# A minibinder against a Lysinibacillus DUF3168 protein

Our target is a DUF3168 domain-containing protein from Lysinibacillus. The site we care about is a stretch of strands and the loops beside them, where hydrophobic side chains lie among charged ones.

Here is the target: MHAIDLVDTLKDFLQDKLKDMELQTKVPETFKAPTVYAGYLPPKPSRRERDEETDPEDYPFVIVRILGHVDKIHDKKTIAVRIIIGTYSKDEQNGWRENVNVWNHIELALKEMQVVGPFNLAGQIDFDLFEEQMRPSWHSSAVVEFEAPQLQWDRSVLKDEF

And here is our starting binder, 90 residues long: SRLEEKREELRRLYQELEEELGSEMLFFQLKLHQAFKYFLKRGRDNIHRNLDRFAENEVKNFKDEKIRERLKEFAKIYYEILLEKRGLSQ

The two are predicted to dock like this:
Amino acid sequence: MHAIDLVDTLKDFLQDKLKDMELQTKVPETFKAPTVYAGYLPPKPSRRERDEETDPEDYPFVIVRILGHVDKIHDKKTIAVRIIIGTYSKDEQNGWRENVNVWNHIELALKEMQVVGPFNLAGQIDFDLFEEQMRPSWHSSAVVEFEAPQLQWDRSVLKDEF
Amino acid sequence: SRLEEKREELRRLYQELEEELGSEMLFFQLKLHQAFKYFLKRGRDNIHRNLDRFAENEVKNFKDEKIRERLKEFAKIYYEILLEKRGLSQ
């Protein structure tokens, strides 16, 4: 299993786990679950054709990105993933709450399952709400580490040394 | 207040740059957030004295001069706000 497979699997996993959330959008009185993306947000329409009330679904969102991995000779391969969370709220005092609540749902889903496909949740989970927000946009990020199972070549081909 | 004026300018710049750069603007904000945490973690108390240099470092790899100048302006205001919130501005 490759790091790209982790990102795609994690995207689908989180999309399913977050599907029942009802979060604010740029369109008043309109709510939806976060859209989960692998890597980056889709391109926006040109600024002349955009209307804040009709802007397609860039908020709320979750972005899953690979940061890197470590392959140790006698240890499991560790893959670090960044999760970026965007939410929208004109409530300058409490808008941060929806953002943190998305993270709470993600963290709970990960800890309950302990695995995403063949990848095990491992290492540290580091969540960070940005100190200065671009209100009414609210942003945060987390770093989550996973271990890949050693089912590829390493375990079955090591009998020539061990 | 002066801080709120900076926040309003920051948000306006973010919106304008996001329209031109898309999600790269979000990643730039993340870069600035991480860079500031790194400097604080290392005890770098002289950021306020070297703000222009720190902002230039964050944007030096952007090729488009017009975009680079606007991103540098954003970075300077972003750092100024964070420093003022900590009582480290001059």

The binder's helix 2 lies across the target's strands, over Phe61, Ile84 and His139, while helices 1 and 4 meet the target loop from Phe130 to Arg135. Nothing here is measured in a lab: both the structures and the effect of each change are computed. Each variant is made from, and compared with, the best design so far, which I call the incumbent.

## Around the target's Met134

We begin with Gln29Tyr, on helix 2. The glutamine rests against the target's Phe130 and hydrogen bonds to His139 and the backbone of Glu132. What this change does to predicted binding is strengthen it, so it becomes the incumbent. The tyrosine keeps the Phe130 contact and the backbone bond, and lies against Met134 and His139; the binder's Glu18 also gains a hydrogen bond to the target's Tyr59. The ring probably covers more nonpolar surface while still offering a polar tip.

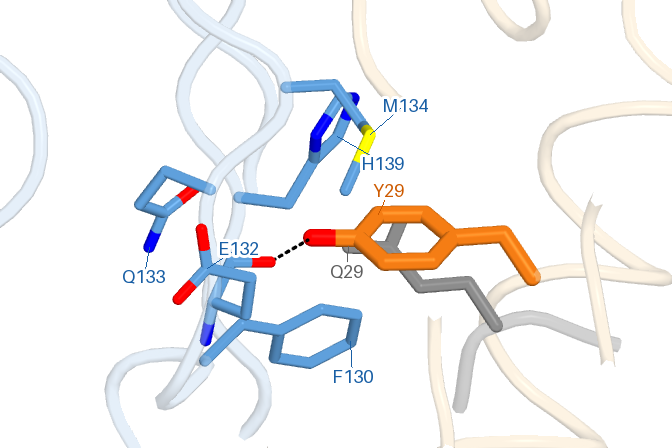
Gln29Tyr, with the old side chain gray, the new one orange, and target residues including Phe130, Met134 and His139 blue. The close-ups each come from a single predicted structure, whose polar contacts are dashed; the text goes by what most predictions agree on, which may be fewer bonds.

Now take Tyr14Ile, on helix 1, where the tyrosine touches the target's Met134. This variant's affinity is estimated to be far lower than the incumbent's. Isoleucine still reaches Met134, but the binder's Arg11 loses contact with the target's Met134 and Arg135. Perhaps the larger ring helps hold helix 1 in position.

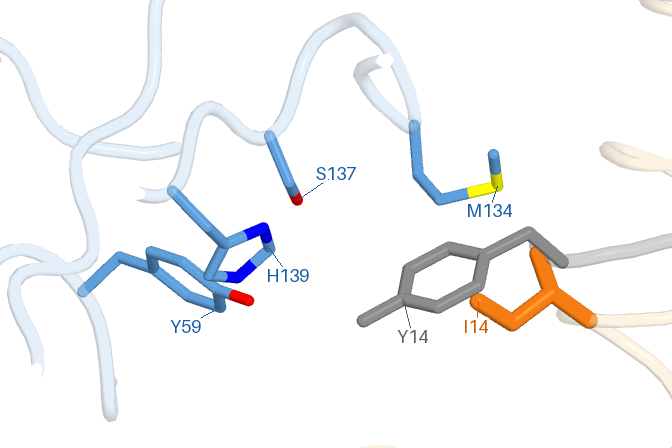
Tyr14Ile beside the target's Tyr59, Met134 and His139.

## The strands and their neighboring loops

Leu26Arg replaces a helix 2 leucine that sits against the target's Phe61 and His139. The prediction makes it a worse binder than the incumbent. The arginine finds a salt bridge with the target's Asp58 and a hydrogen bond with Tyr59, but approaches the target's positive Lys26. Other contacts shift too, with the binder's Tyr78 leaving the target's Met134. The polar gains apparently do not repay the lost hydrophobic fit.

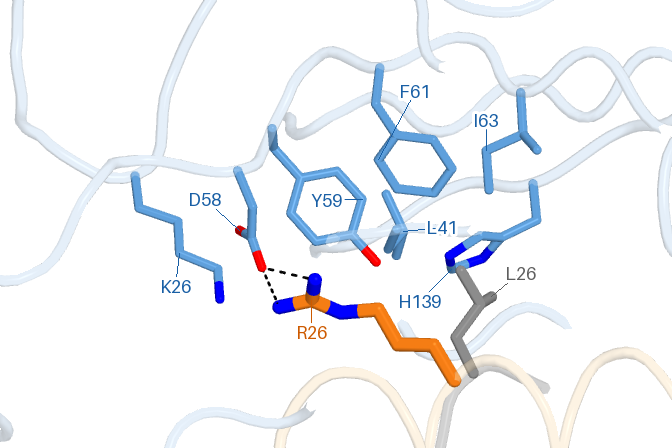
Leu26Arg among the target's Lys26, Asp58, Tyr59, Phe61 and His139.

A turn back along the helix, we have Ser23Ile. The serine touches the target's Pro42 and hydrogen bonds with the backbone of Lys44. The change leaves modelled binding about as it is, and the incumbent stays. Isoleucine meets the target's Tyr40 and Ile63 instead, while the binder's Glu19 loses its salt bridge to the target's Arg50. Gains and losses may cancel.

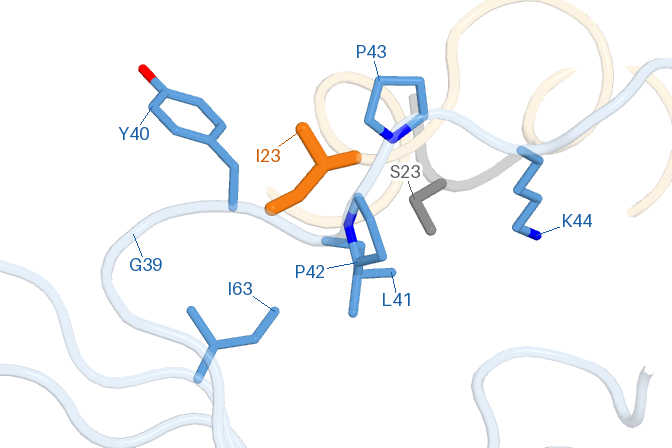
Ser23Ile with the target's Tyr40, Pro42, Lys44 and Ile63.

What about Ser23Lys, replacing that same serine beside the target's Pro42 and Lys44? Its estimated affinity is close to the incumbent's. The lysine lies along the target's Leu41, Glu57 and Phe61 and bonds to the Glu57 backbone, and the binder's Lys85 gains a salt bridge to the target's Glu131. This looks like another even trade.

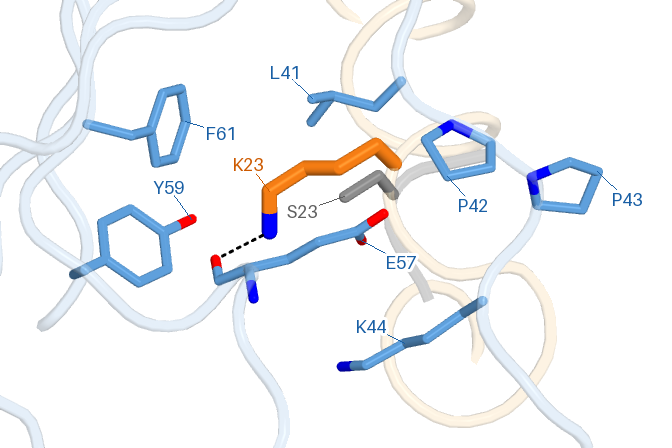
Ser23Lys with the target's Leu41, Glu57 and Phe61.

Ser23Gly removes that side chain from the target's Pro42 and Lys44 altogether. This variant is predicted to be about as good a binder as the incumbent. Glycine makes a backbone hydrogen bond to the target's Glu57. We keep serine, though the position seems to depend little on any particular side chain.

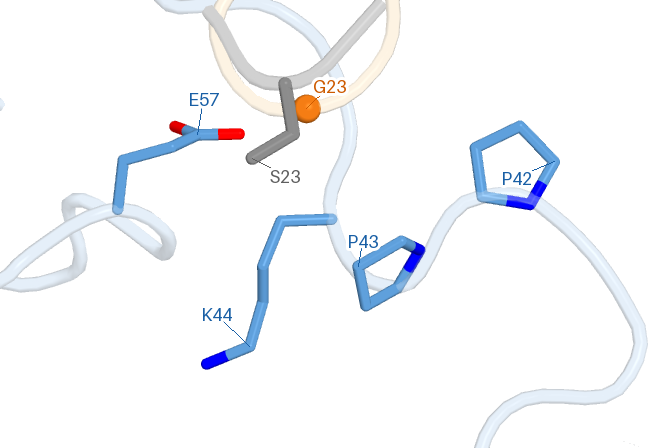
Ser23Gly near the target's Pro42, Lys44 and Glu57.

Next is Phe27Leu, also on helix 2, where the ring contacts the target's Pro42, Ile63 and Arg65. Its computed effect is to weaken binding. Leucine touches the target's Tyr40 instead, and the binder's Glu18 swaps its bond to the target's Tyr59 for a salt bridge with Lys44. Losing touch with the strand that carries Arg65 may be the cost.

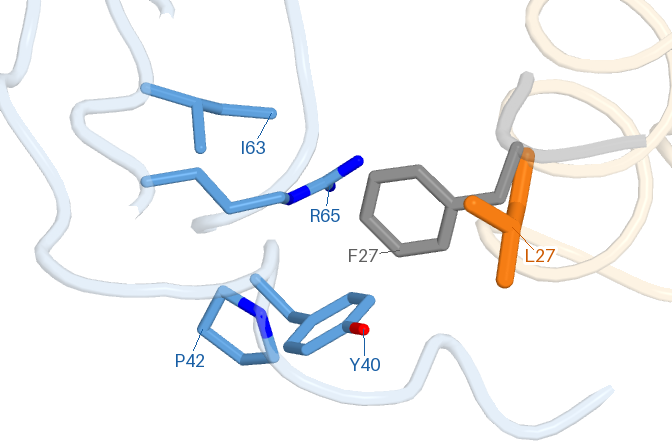
Phe27Leu with the target's Tyr40, Pro42, Ile63 and Arg65.

## Along the target's Phe130 to Arg135 loop

Tyr14Leu takes us back to the helix 1 tyrosine on the target's Met134. The expected affinity is far below the incumbent's. Leucine keeps that contact, yet the binder's Glu18 and Glu19 lose their links to the target's Tyr59 and Arg50. Both aliphatic replacements disturb other helix 1 contacts, which suggests that tyrosine does more than simply touch the methionine.

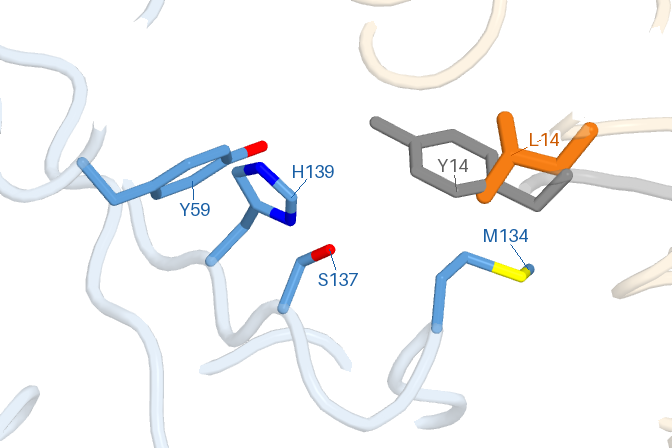
Tyr14Leu beside the target's Tyr59, Met134 and His139.

Consider His33Asp, on helix 2. The histidine hydrogen bonds to the target's Asp128 and leans on both it and Phe130. This variant is modelled as a better binder than the incumbent and takes its place, with Tyr29 carried along. Aspartate touches the target's Phe130 and Glu131 and bonds to the Glu131 backbone. The binder's Lys37 and Ser23 also gain bonds to the target backbone, at Leu129 and Leu41. Charge alone would argue against an acid in this acidic neighborhood, so the backbone bonds are the likelier explanation.

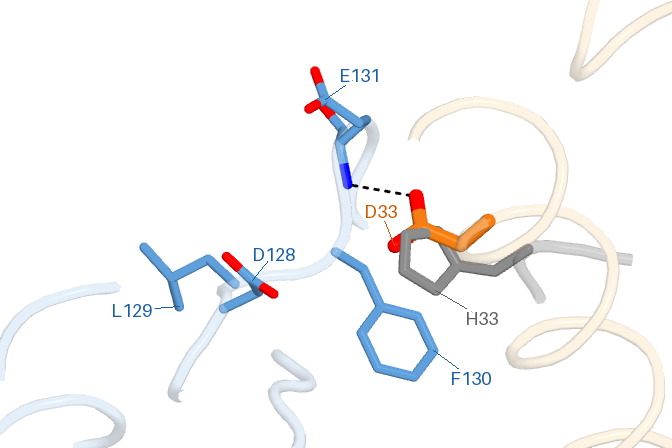
His33Asp alongside the target's Asp128, Leu129, Phe130 and Glu131.

Over on helix 4, Leu82Arg replaces a leucine lying against the target's Glu131 and Glu132. What this does to predicted binding is weaken it. The arginine forms a salt bridge with Glu131, but the binder's Asp33 loses its hold on the target's Phe130 and Glu131, backbone bond included. The new charge pair may come at the expense of a more useful arrangement.

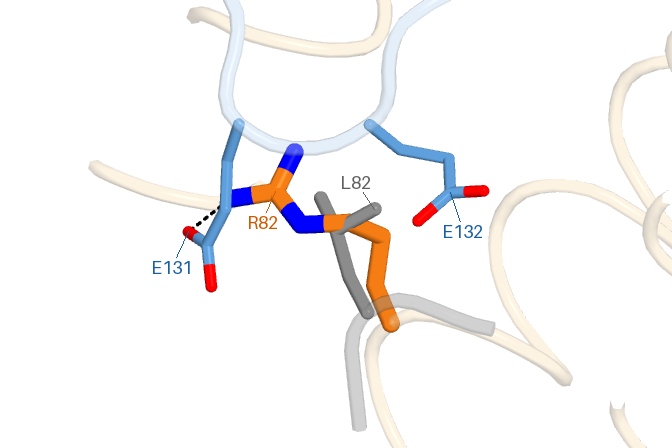
Leu82Arg facing the target's Glu131 and Glu132.

## The edges of the site

Glu18Tyr, on helix 1, replaces a glutamate that now sits near the target's Asp58, another negative charge. We estimate an affinity close to the incumbent's, so glutamate stays. The tyrosine hydrogen bonds to Asp58 and contacts the target's Leu41 and Lys44, while the binder's Leu26 loses the target's His139. That loss may offset the relief of repulsion.

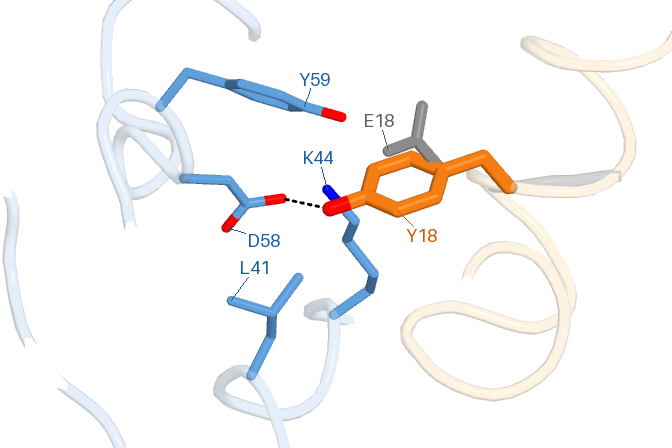
Glu18Tyr with the target's Leu41, Lys44, Asp58 and Tyr59.

Gln34Ser shortens a helix 2 residue that only grazes the target's Arg82 and Ser141. The variant is expected to bind about as well as the incumbent, and is not kept. Serine just brushes Arg82, so there is probably little at stake.

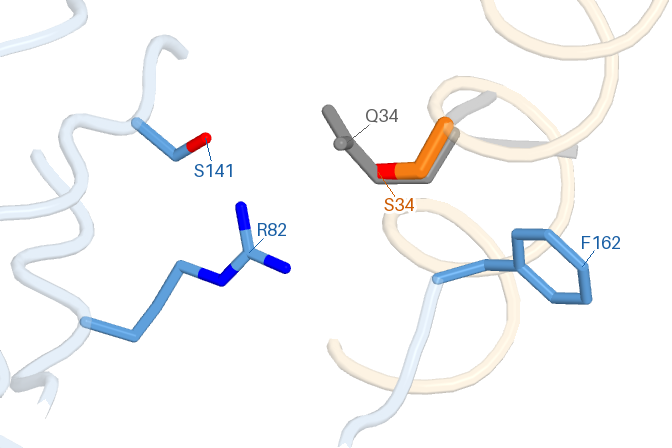
Gln34Ser near the target's Arg82, Ser141 and Phe162.

On the same helix, Glu24Val replaces a glutamate in faint contact with the target's Tyr40. Computed binding is essentially unchanged, and the incumbent stands. Valine has no consistent partner on the target, as we might expect of a peripheral position.

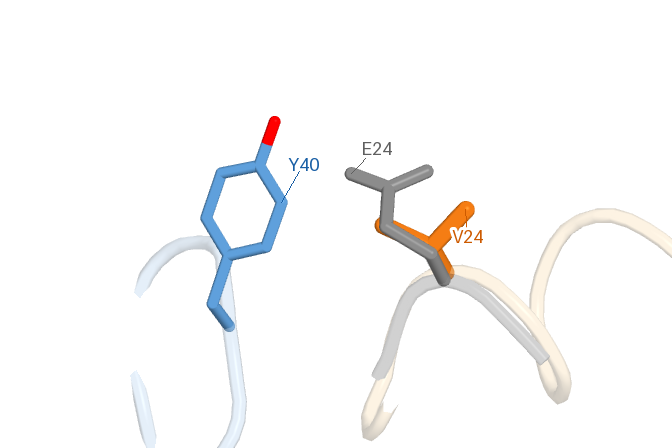
Glu24Val near the target's Tyr40.

## Aromatic contacts on the loop and strands

Tyr78Phe removes a hydroxyl from helix 4. The tyrosine sits against the target's Glu132 and Met134 and bonds to the Glu132 backbone. The estimated affinity is near the incumbent's, and we retain tyrosine. Phenylalanine gives up the hydrogen bond but still touches both residues, suggesting that the ring does most of the work.

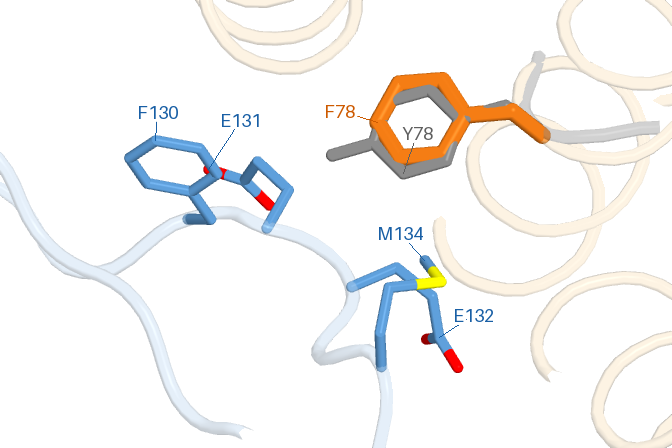
Tyr78Phe with the target's Phe130, Glu131, Glu132 and Met134.

Phe27Thr revisits the helix 2 ring, which in this incumbent contacts the target's Tyr40, Arg65 and Ile84. The variant is predicted to be about as good a binder, so phenylalanine stays. Threonine replaces those contacts with a hydrogen bond to Arg65. Keeping a link to Arg65, which leucine loses, may matter more than size, though the two changes are made in different incumbents.

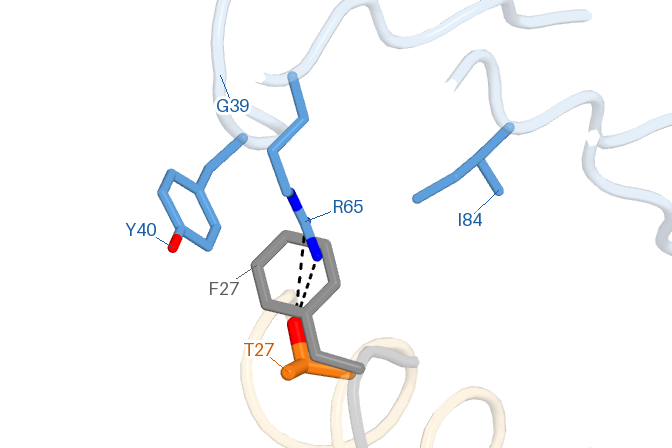
Phe27Thr with the target's Tyr40, Arg65 and Ile84.

## The interface as a whole

Our best design carries Gln29Tyr and His33Asp, and is predicted to bind far better than the start, with a confidently modelled interface.

Here is its sequence: SRLEEKREELRRLYQELEEELGSEMLFFYLKLDQAFKYFLKRGRDNIHRNLDRFAENEVKNFKDEKIRERLKEFAKIYYEILLEKRGLSQ

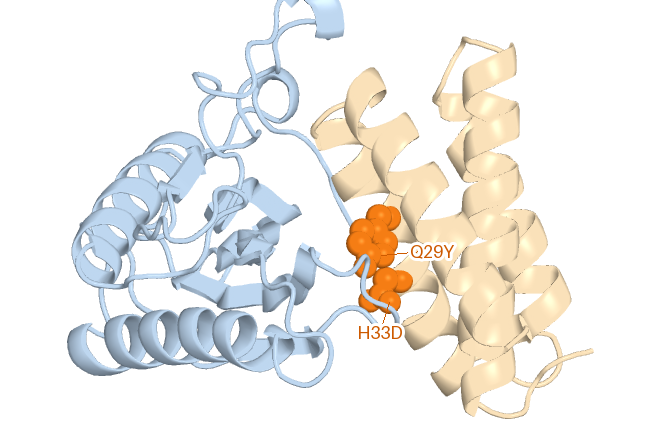
The final complex, with the target pale blue, the binder pale orange, and the Gln29Tyr and His33Asp side chains as orange spheres.

So what does this target want? The predictions favor a binder that surrounds the target's Met134 with rings and nonpolar side chains while hydrogen bonding to the nearby backbone. On the binder, that means tyrosine at 14 and 29, an aromatic ring at 78, and aspartate at 33. Over the strands, they favor leucine at binder position 26 and, more tentatively, a residue at 27 that reaches the target's Arg65. The binder's Leu10, Leu30 and Phe74 add nonpolar contacts, and its Arg7, Lys85 and Arg86 pair with the target's loop glutamates, though no variant tests these.

Binder positions 18, 23, 24 and 34 tolerate the changes tried without predicted gain. What the predictions discourage is trading the binder's Tyr14 for leucine or isoleucine, putting leucine at 27, or replacing its Leu26 or Leu82 with arginine, even when a salt bridge results.